A lysine at the end of a glycine-rich loop is the most distinctive residue of the site on the target, shikimate kinase from Mycobacteriales. The binder is a 66-residue minibinder with three helices. All structures and outcomes described here come from computation, and none has been checked by experiment.

Target sequence: MTGEAGGRSDSLPGVRPRVVLIGPPGAGKSTIGRRVAKALGVELYDTDAAIEERTGRTIPDIFAVDGEAAFREIEEQVVVESLHSQSGVVSLGGGAVLSPRTRAALQGHTVVYLELGVGEGLRRTGALNANTSRPLLTGVDPKAKYRELMRIRRPLYREAASIRVRTDGRSPSRVVAAVLDRLGAPREPAETRPERPRRTGARRRSRRGAGRSASPRSGTPPPGAMPAPDQPTTPSGRPAPRSQEPT

Starting binder: QKFDVYIIEFILLFFDFLEKYGDSPNFEEKLKKFLDSFYKYLLKFLDPKDAKEFMKAFKKLIKKFQ

Modelled complex:
């Protein structure tokens, strides 16, 4: 199918991913992807793993023997195919967005870009730190090259994404929660039991203790003087026993 | 120049590899394969002596992060 509409079949529903994850090395695509897939009750399809399974070769070997261009062609085909064959979470390699065909194929999909700032990316990848006692044999400044490569890729991640979730300074649990929230999905079930911090009651002058039975419309208390109104501090609710996270 | 770019791309592949397989039960086997591929790649640009010195330095660097 070579039409502008991209080979659609109007009479049949197509299979498509619940969500596609993109982002640079170190953004946590594998860890976040596994946890998001588990929380959604779907499978994770890692396109890098699929490349290795189909070819019987590791990605570094394909790169070293056949070259980057050959690897990118295989990657592009696996990625585009996954958008029509997979219904769960699909995670892409960090360079997959270099393909214009891949970026075109991602249009219309729910694509989450796990954002990672260049400085945090350098720290998480560690090996490019100038603290090493010897630079690589080439005399290359690894930090400058990393910045240059990410300068090229970041606009492509932004172009492909429908949702952006920042990972800098956040635990994997917070990132998973943010992704699930943006997908309109229930929270991750890692939390076993909600436990409320004690409440502050502050306050309020109990005058309403009575009363605050069902306060009509005075629902906007002033923020400054207010104890958390609906706030529990640490735990939050108490549903059936599989619960929410305490923190 | 072009050697610099190819080396940096392979180093980026290494960080993708760590993210994917760093907690894998067969990590050591997979790491050995990665390093063998990297050495093979270096031999396209370096004689064996220099490639071995590079790999020795790279392996030391990897151990600092474990």

At the start, binder helix 1 makes most of the contacts, reaching from target Val140 and Lys145 past Phe63 to the loop ending at Lys29. Helix 2 lies against target Pro60 and Ala64, and helix 3 meets target Ala127, Leu136 and Leu137. Each step swaps binder residues in the incumbent, the best design so far.

## Step 1: Val5→His/Ser37→Ala

With Val5→His/Ser37→Ala, the design ranks higher and becomes the incumbent. Val5 grazes target Lys145, whereas His5 has no stable partner. Ala37 keeps the serine's contact with target Pro60 and adds Asp61, while binder Phe15 and Leu61 reach target Pro25 and Leu128, respectively. Alanine may help by favoring the helix, but neither swap is isolated.

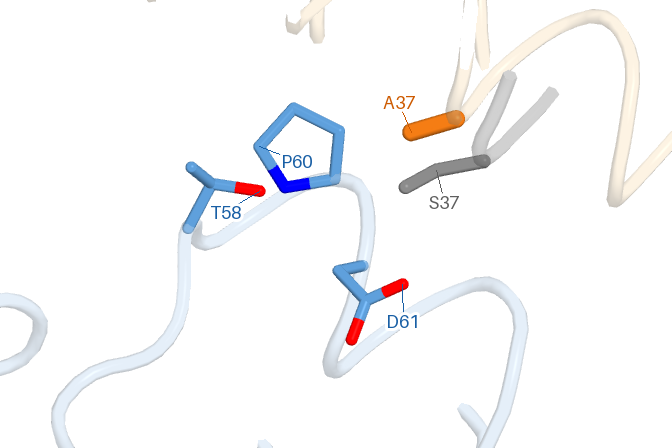
Ser37→Ala near target Thr58, Pro60 and Asp61, with the old side chain gray, the new one orange and target residues blue. Each close-up shows one of several predicted models, with close polar atoms joined by dashes; the discussion ignores those that don't recur across predictions.

## Step 2: Leu13→Lys

Leu13→Lys is predicted to bind more weakly and is dropped. Leucine rests against target Ile59 and Phe63; lysine keeps Ile59 and forms a salt bridge with target Asp48, but leaves Phe63. Binder Phe15 and Phe54 also lose contacts. The new ion pair apparently cannot repay the lost nonpolar packing.

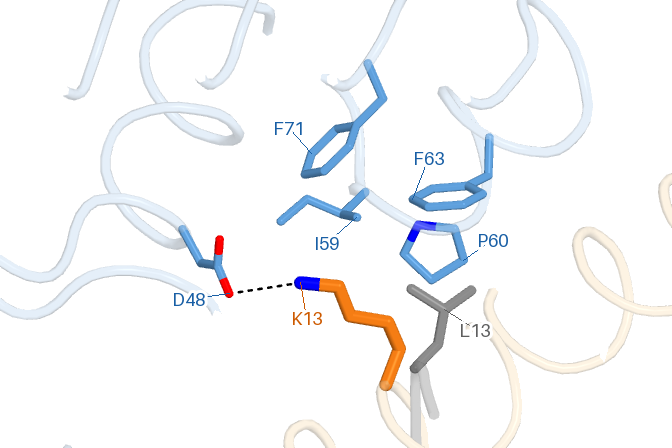
Leu13→Lys with target Asp48, Ile59, Pro60, Phe63 and Phe71.

## Step 3: Asp4→Glu/Ile7→Leu

The modelled interaction gets stronger with Asp4→Glu/Ile7→Leu, and both swaps are kept. Asp4 touches target Val140; the longer Glu4 also lies along Lys145 and hydrogen-bonds to the Asp141 backbone. Leu7 brushes target Leu137, where Ile7 has no lasting contact, and binder Asp50 gains target Leu136. Better reach toward this loop could explain the gain, through either swap or both.

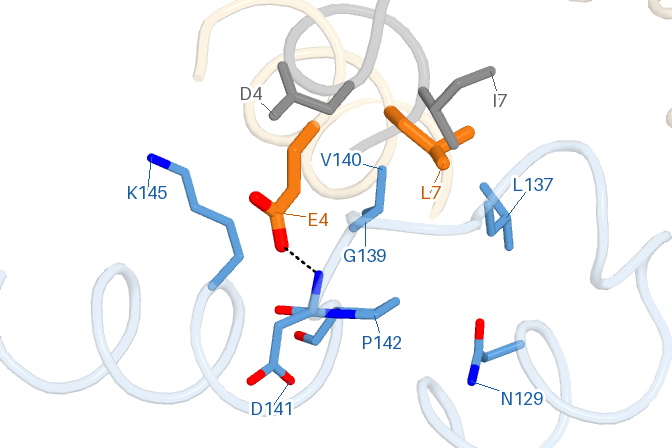
Asp4→Glu/Ile7→Leu beside target Leu137, Val140, Asp141 and Lys145.

## Step 4: Leu13→Phe

Leu13→Phe ranks lower, so leucine stays. The ring retains target Ile59 and Phe63 and adds Phe71. Elsewhere, binder Phe15 trades target Arg124 for Thr125 and Ala127, Phe65 gains target Gly126, and Lys33 and Asp50 lose target Thr58 and Leu136. Since lysine also falls short, this position seems to need leucine's size and shape as well as its nonpolar character.

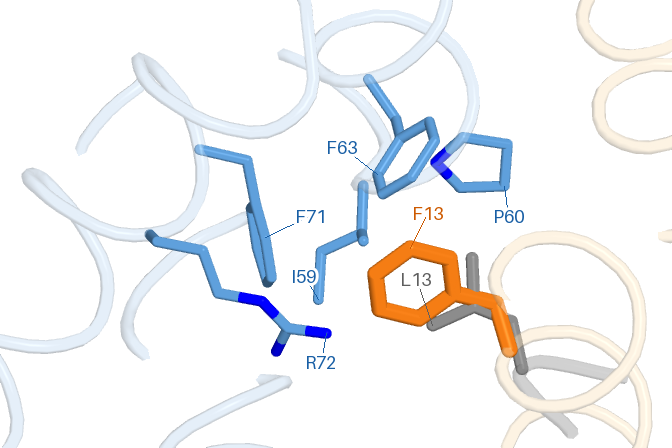
Leu13→Phe among target Ile59, Pro60, Phe63, Phe71 and Arg72.

## Step 5: Ile11→Leu

Ile11→Leu comes out far behind in the prediction and is discarded. Ile11 sits against target Leu128, but the variant cannot be placed reliably on the target, so its contacts are unknown. The two side chains differ only in where they branch, which suggests a demanding fit here.

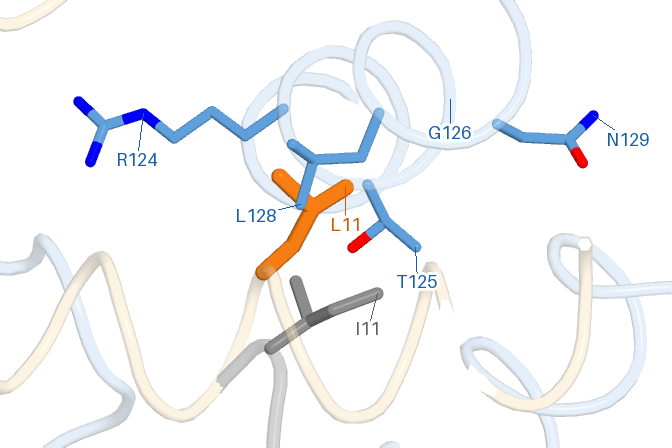
Ile11→Leu, with the variant laid onto the earlier design's pose, near target Arg124, Thr125 and Leu128.

## Step 6: Phe10→Met/Lys60→Tyr

Phe10→Met/Lys60→Tyr ranks worse, leaving the incumbent in place. Phe10 covers target Pro60, Phe63 and Ala64, while Met10 no longer reaches Ala64. Neither residue at binder position 60 engages the target consistently. Losing the broad aromatic face is the likelier cause, although an indirect effect of the tyrosine remains possible.

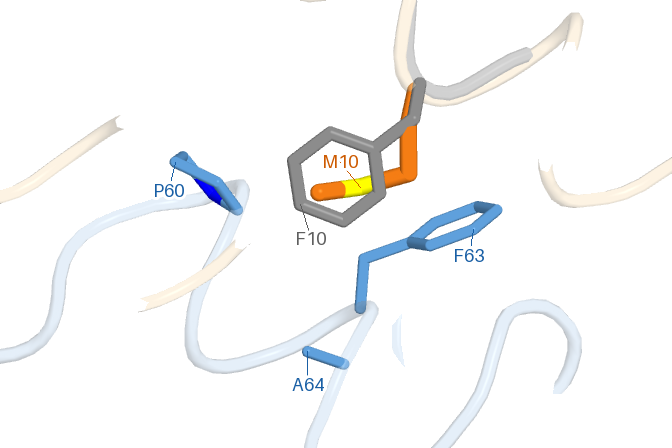
Phe10→Met against target Pro60, Phe63 and Ala64.

## Step 7: Glu4→Ser/Phe10→Asp

For Glu4→Ser/Phe10→Asp, predicted binding is much weaker, and neither swap is kept. In the incumbent, Glu4 meets target Val140, Asp141 and Lys145, and Phe10 covers the patch around target Phe63. The variant yields no trustworthy binding arrangement. A carboxylate against that nonpolar patch would be costly, though the serine may also contribute.

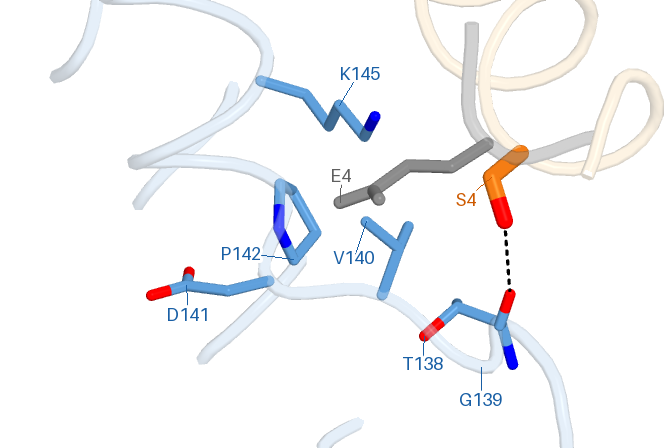
Glu4→Ser near target Val140, Asp141, Pro142 and Lys145.

## Step 8: Tyr41→Met

Tyr41→Met is predicted to bind much more tightly and becomes the incumbent. Both side chains touch target Ala64, so the local contact does not explain the gain. On helix 1, however, His5 now meets target Glu68, and Tyr6 contacts target Gly67 and hydrogen-bonds to the Glu68 backbone. Binder Asp16 loses a salt bridge to target Lys29, and Lys20 and Lys33 lose packing against target Asp46 and Thr58. The slimmer, flexible methionine may let helix 1 settle closer to Glu68.

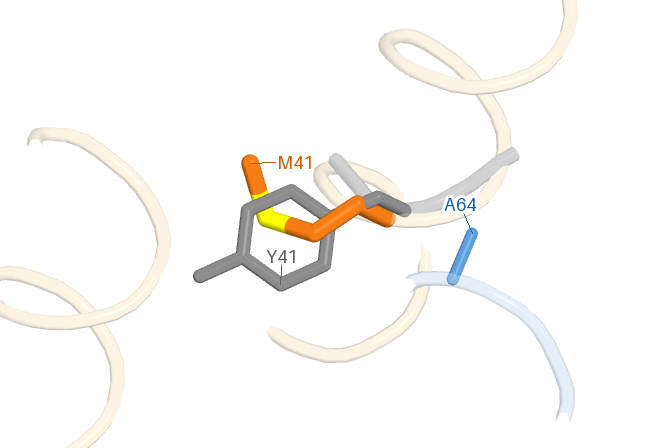
Tyr41→Met next to target Ala64.

## Step 9: Phe3→Val/Tyr21→Phe

The modelled interaction gets weaker with Phe3→Val/Tyr21→Phe, and the pair is set aside. Phe3 lies against target Leu137 and Val140, which valine seems too short to reach. Removing the Tyr21 hydroxyl ends a marginal contact with target Glu52. Binder His5 gains target Lys145 as Tyr6 loses Gly67. The lost Phe3 packing looks more important, but the swaps are not separated.

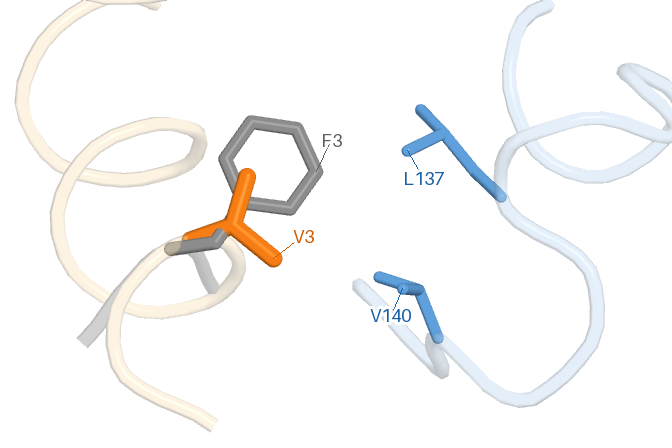
Phe3→Val beside target Leu137 and Val140.

## Step 10: Glu4→Asp/Asp16→Pro

Glu4→Asp/Asp16→Pro ranks far lower and is not retained. Asp4 gives up target Val140 but forms a salt bridge with Lys145. Pro16 still touches target Pro25 and removes a negative charge near target Asp48, yet binder Tyr6, Ile8 and Ile11 all lose contacts. Proline lacks the backbone NH that a helix needs, so distortion of helix 1 is a plausible cause.

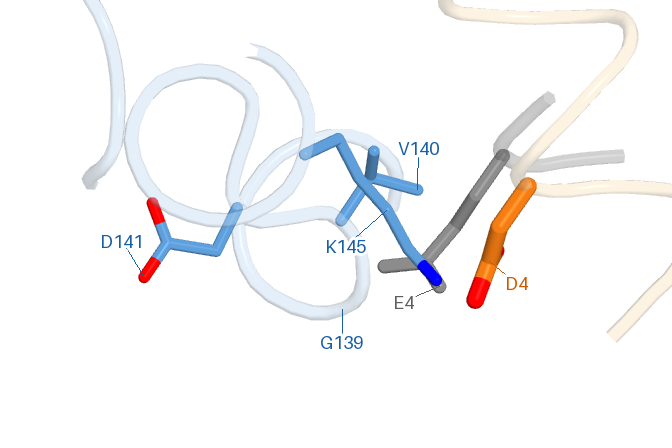
Glu4→Asp near target Gly139, Val140, Asp141 and Lys145.

## Step 11: Glu4→Ala/Phe15→Tyr

Glu4→Ala/Phe15→Tyr ranks about level with the incumbent, which stays. Ala4 keeps target Lys145 but not Val140. Phe15 rests on target Arg124 and Thr125, whereas Tyr15 only skims Arg124. Binder Ile11 loses target Thr125, and Glu19 loses hydrogen bonds to the target backbone at Gly28 and Lys29. The contacts do not explain why these losses are tolerated.

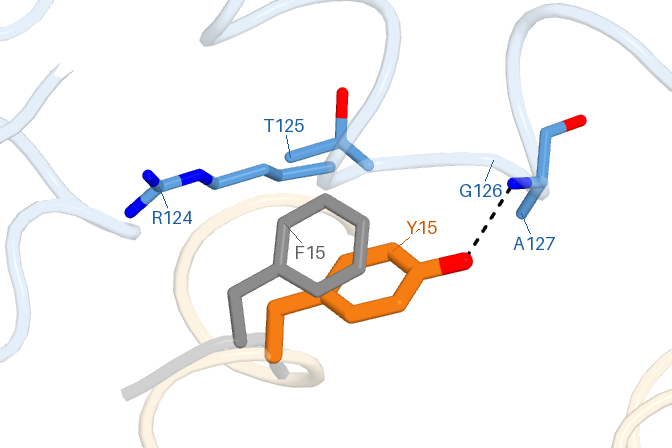
Phe15→Tyr with target Arg124, Thr125, Gly126 and Ala127.

## Step 12: Glu4→Gly/Lys20→Gln

Predicted binding is essentially unchanged by Glu4→Gly/Lys20→Gln, and the incumbent stands. Gly4 keeps only faint contact with target Val140 and Lys145. Gln20 replaces salt bridges to target Asp46 and Asp48 with glancing contacts at Asp46 and Ala49. The binder repositions, with Ile8, Leu12 and Phe54 gaining target Tyr146, Leu149 and Ala130, respectively. This new packing may offset the losses.

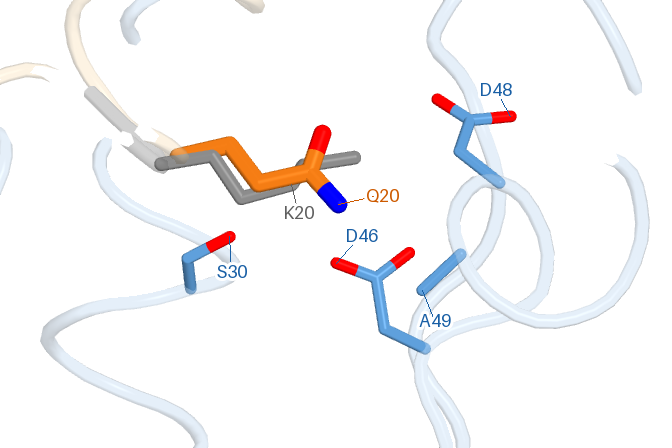
Lys20→Gln near target Ser30, Asp46, Asp48 and Ala49.

## Step 13: Glu9→Tyr/Lys44→Leu

Glu9→Tyr/Lys44→Leu ranks much worse and is rejected. Although close to the similarly charged target Glu68, Glu9 forms salt bridges with target Arg72 and Arg153; tyrosine preserves only its contact with Phe63. Lys44 hydrogen-bonds to the target backbone at Ala64 and Val65, which a leucine side chain cannot do. The binder moves, and Tyr6, Ile8 and Ile11 lose contacts. Either polar anchor, or both, may be needed to hold it in place.

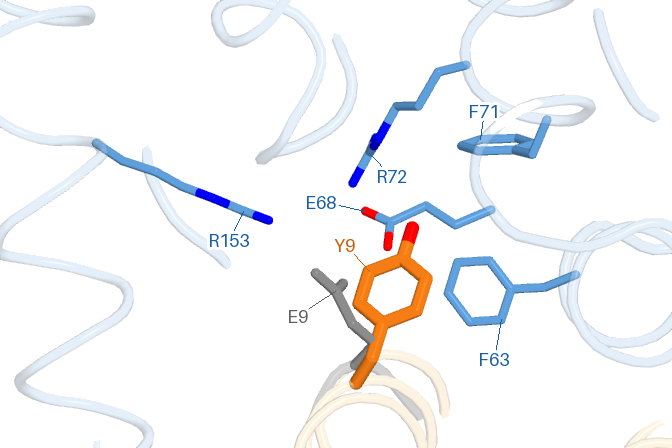
Glu9→Tyr among target Phe63, Glu68, Arg72 and Arg153.

## Step 14: Leu12→Ala/Asp16→Leu

With Leu12→Ala/Asp16→Leu, the design is predicted to bind far more weakly, so the incumbent remains. Leu12 nestles against target Pro25 and Tyr146, while alanine only grazes Pro25 and Leu149. Leu16 leaves target Pro25 and merely brushes Asp48. The binder sits differently, and Lys20 loses its salt bridge to target Asp48. A gap at position 12 and a nonpolar group beside an aspartate could each be responsible.

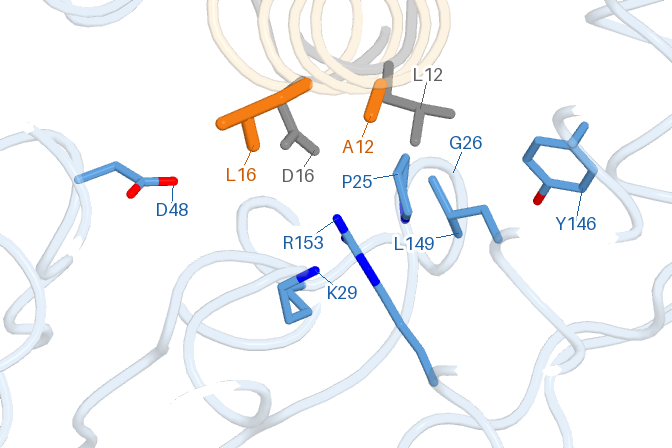
Leu12→Ala/Asp16→Leu with target Pro25, Asp48, Tyr146 and Leu149.

## Step 15: Leu12→Phe

Leu12→Phe comes out roughly even in the prediction and is not adopted. Phenylalanine keeps target Pro25 and Tyr146 and extends to Leu149, Met150 and Arg153, while binder Ile11 loses target Thr125. The pocket apparently has room for a ring, but the added contact brings no net gain.

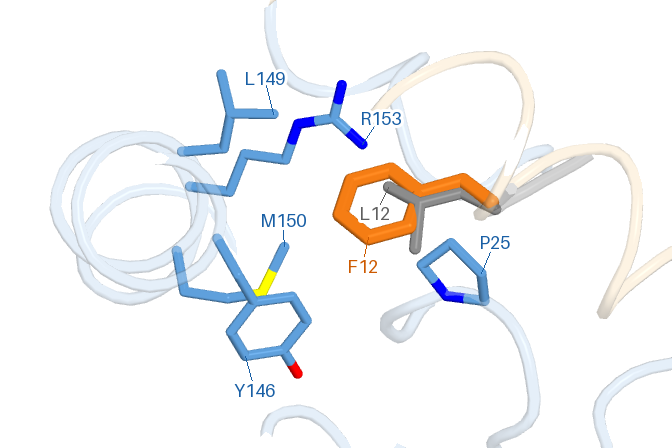
Leu12→Phe among target Pro25, Tyr146, Leu149, Met150 and Arg153.

## Step 16: His5→Ile/Glu19→Leu

The modelled interaction gets much weaker with His5→Ile/Glu19→Leu, and both swaps are dropped. Ile5 cannot keep the histidine's hydrogen bond to target Glu68. Glu19 hydrogen-bonds to the target backbone at Gly28, Lys29 and Ser30, a phosphate-binding motif well suited to a carboxylate; Leu19 just touches Gly26. The binder is displaced, and Ile11 leaves target Thr125 and Leu128. Both swaps remove hydrogen bonds, so neither can be singled out.

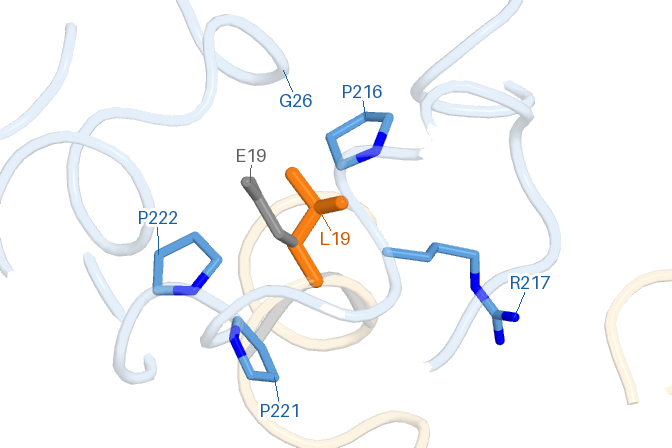
Glu19→Leu, with the old binder laid onto the new pose, showing target Gly26, Pro216, Arg217, Pro221 and Pro222.

## Step 17: Glu4→Thr/Leu12→Arg

Glu4→Thr/Leu12→Arg falls far behind in the prediction and is not carried forward. Thr4 loses target Lys145 and only skims Val140. Arg12 abandons target Pro25 and Tyr146 and brings its positive charge near target Arg72 and Arg153. The binder changes position, and Tyr6, Ile8 and Ile11 lose contacts. Because other variants tolerate small residues at position 4, repulsion and lost packing at position 12 are the more probable causes.

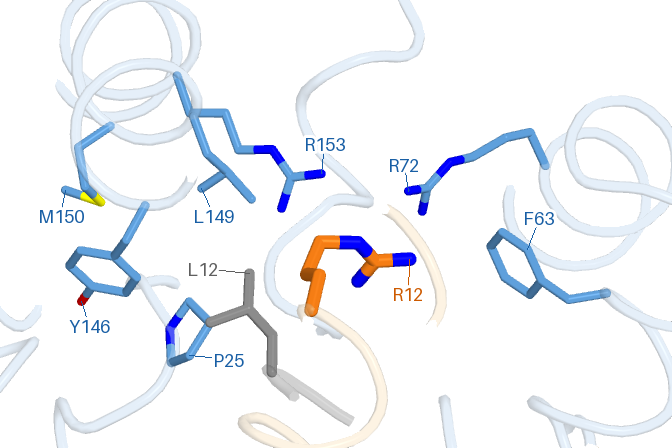
Leu12→Arg near target Pro25, Arg72, Tyr146 and Arg153.

## What the predictions favor

The best design is the incumbent from step 8, carrying Asp4→Glu/Val5→His/Ile7→Leu/Ser37→Ala/Tyr41→Met. It ranks far higher than the start, and its interface is predicted with confidence.

Final binder: QKFEHYLIEFILLFFDFLEKYGDSPNFEEKLKKFLDAFYKMLLKFLDPKDAKEFMKAFKKLIKKFQ

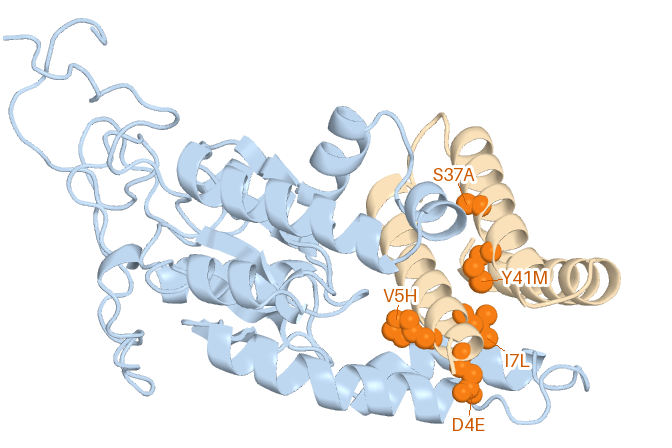
The final complex, with the target pale blue, the binder pale orange and side chains that differ from the start as orange spheres.

The predictions favor a closely fitted nonpolar face on binder helix 1: Phe10 and Leu13 against target Pro60 and Phe63, Ile11 against target Thr125 and Leu128, and leucine or phenylalanine at position 12 against target Pro25 and Tyr146. Phe3 and Ile8 extend this face toward target Leu137 and Leu149. On helix 2, methionine is strongly preferred to tyrosine at position 41, beside target Ala64.

Polar anchors surround this face, although their support comes from paired swaps. Binder Glu9 pairs with target Arg72 and Arg153, Glu19 with the backbone of the target's glycine-rich loop, His5 with target Glu68, and Lys44 with the target backbone at Ala64 and Val65. Binder positions 4, 15 and 20 appear more forgiving.

The predictions disfavor charges at binder positions 10, 12 and 13, proline within helix 1, smaller side chains at positions 3, 10 and 12, and nonpolar replacements for the anchors. They also argue against leucine at position 11 and phenylalanine at position 13, where shape appears to matter as much as hydrophobicity.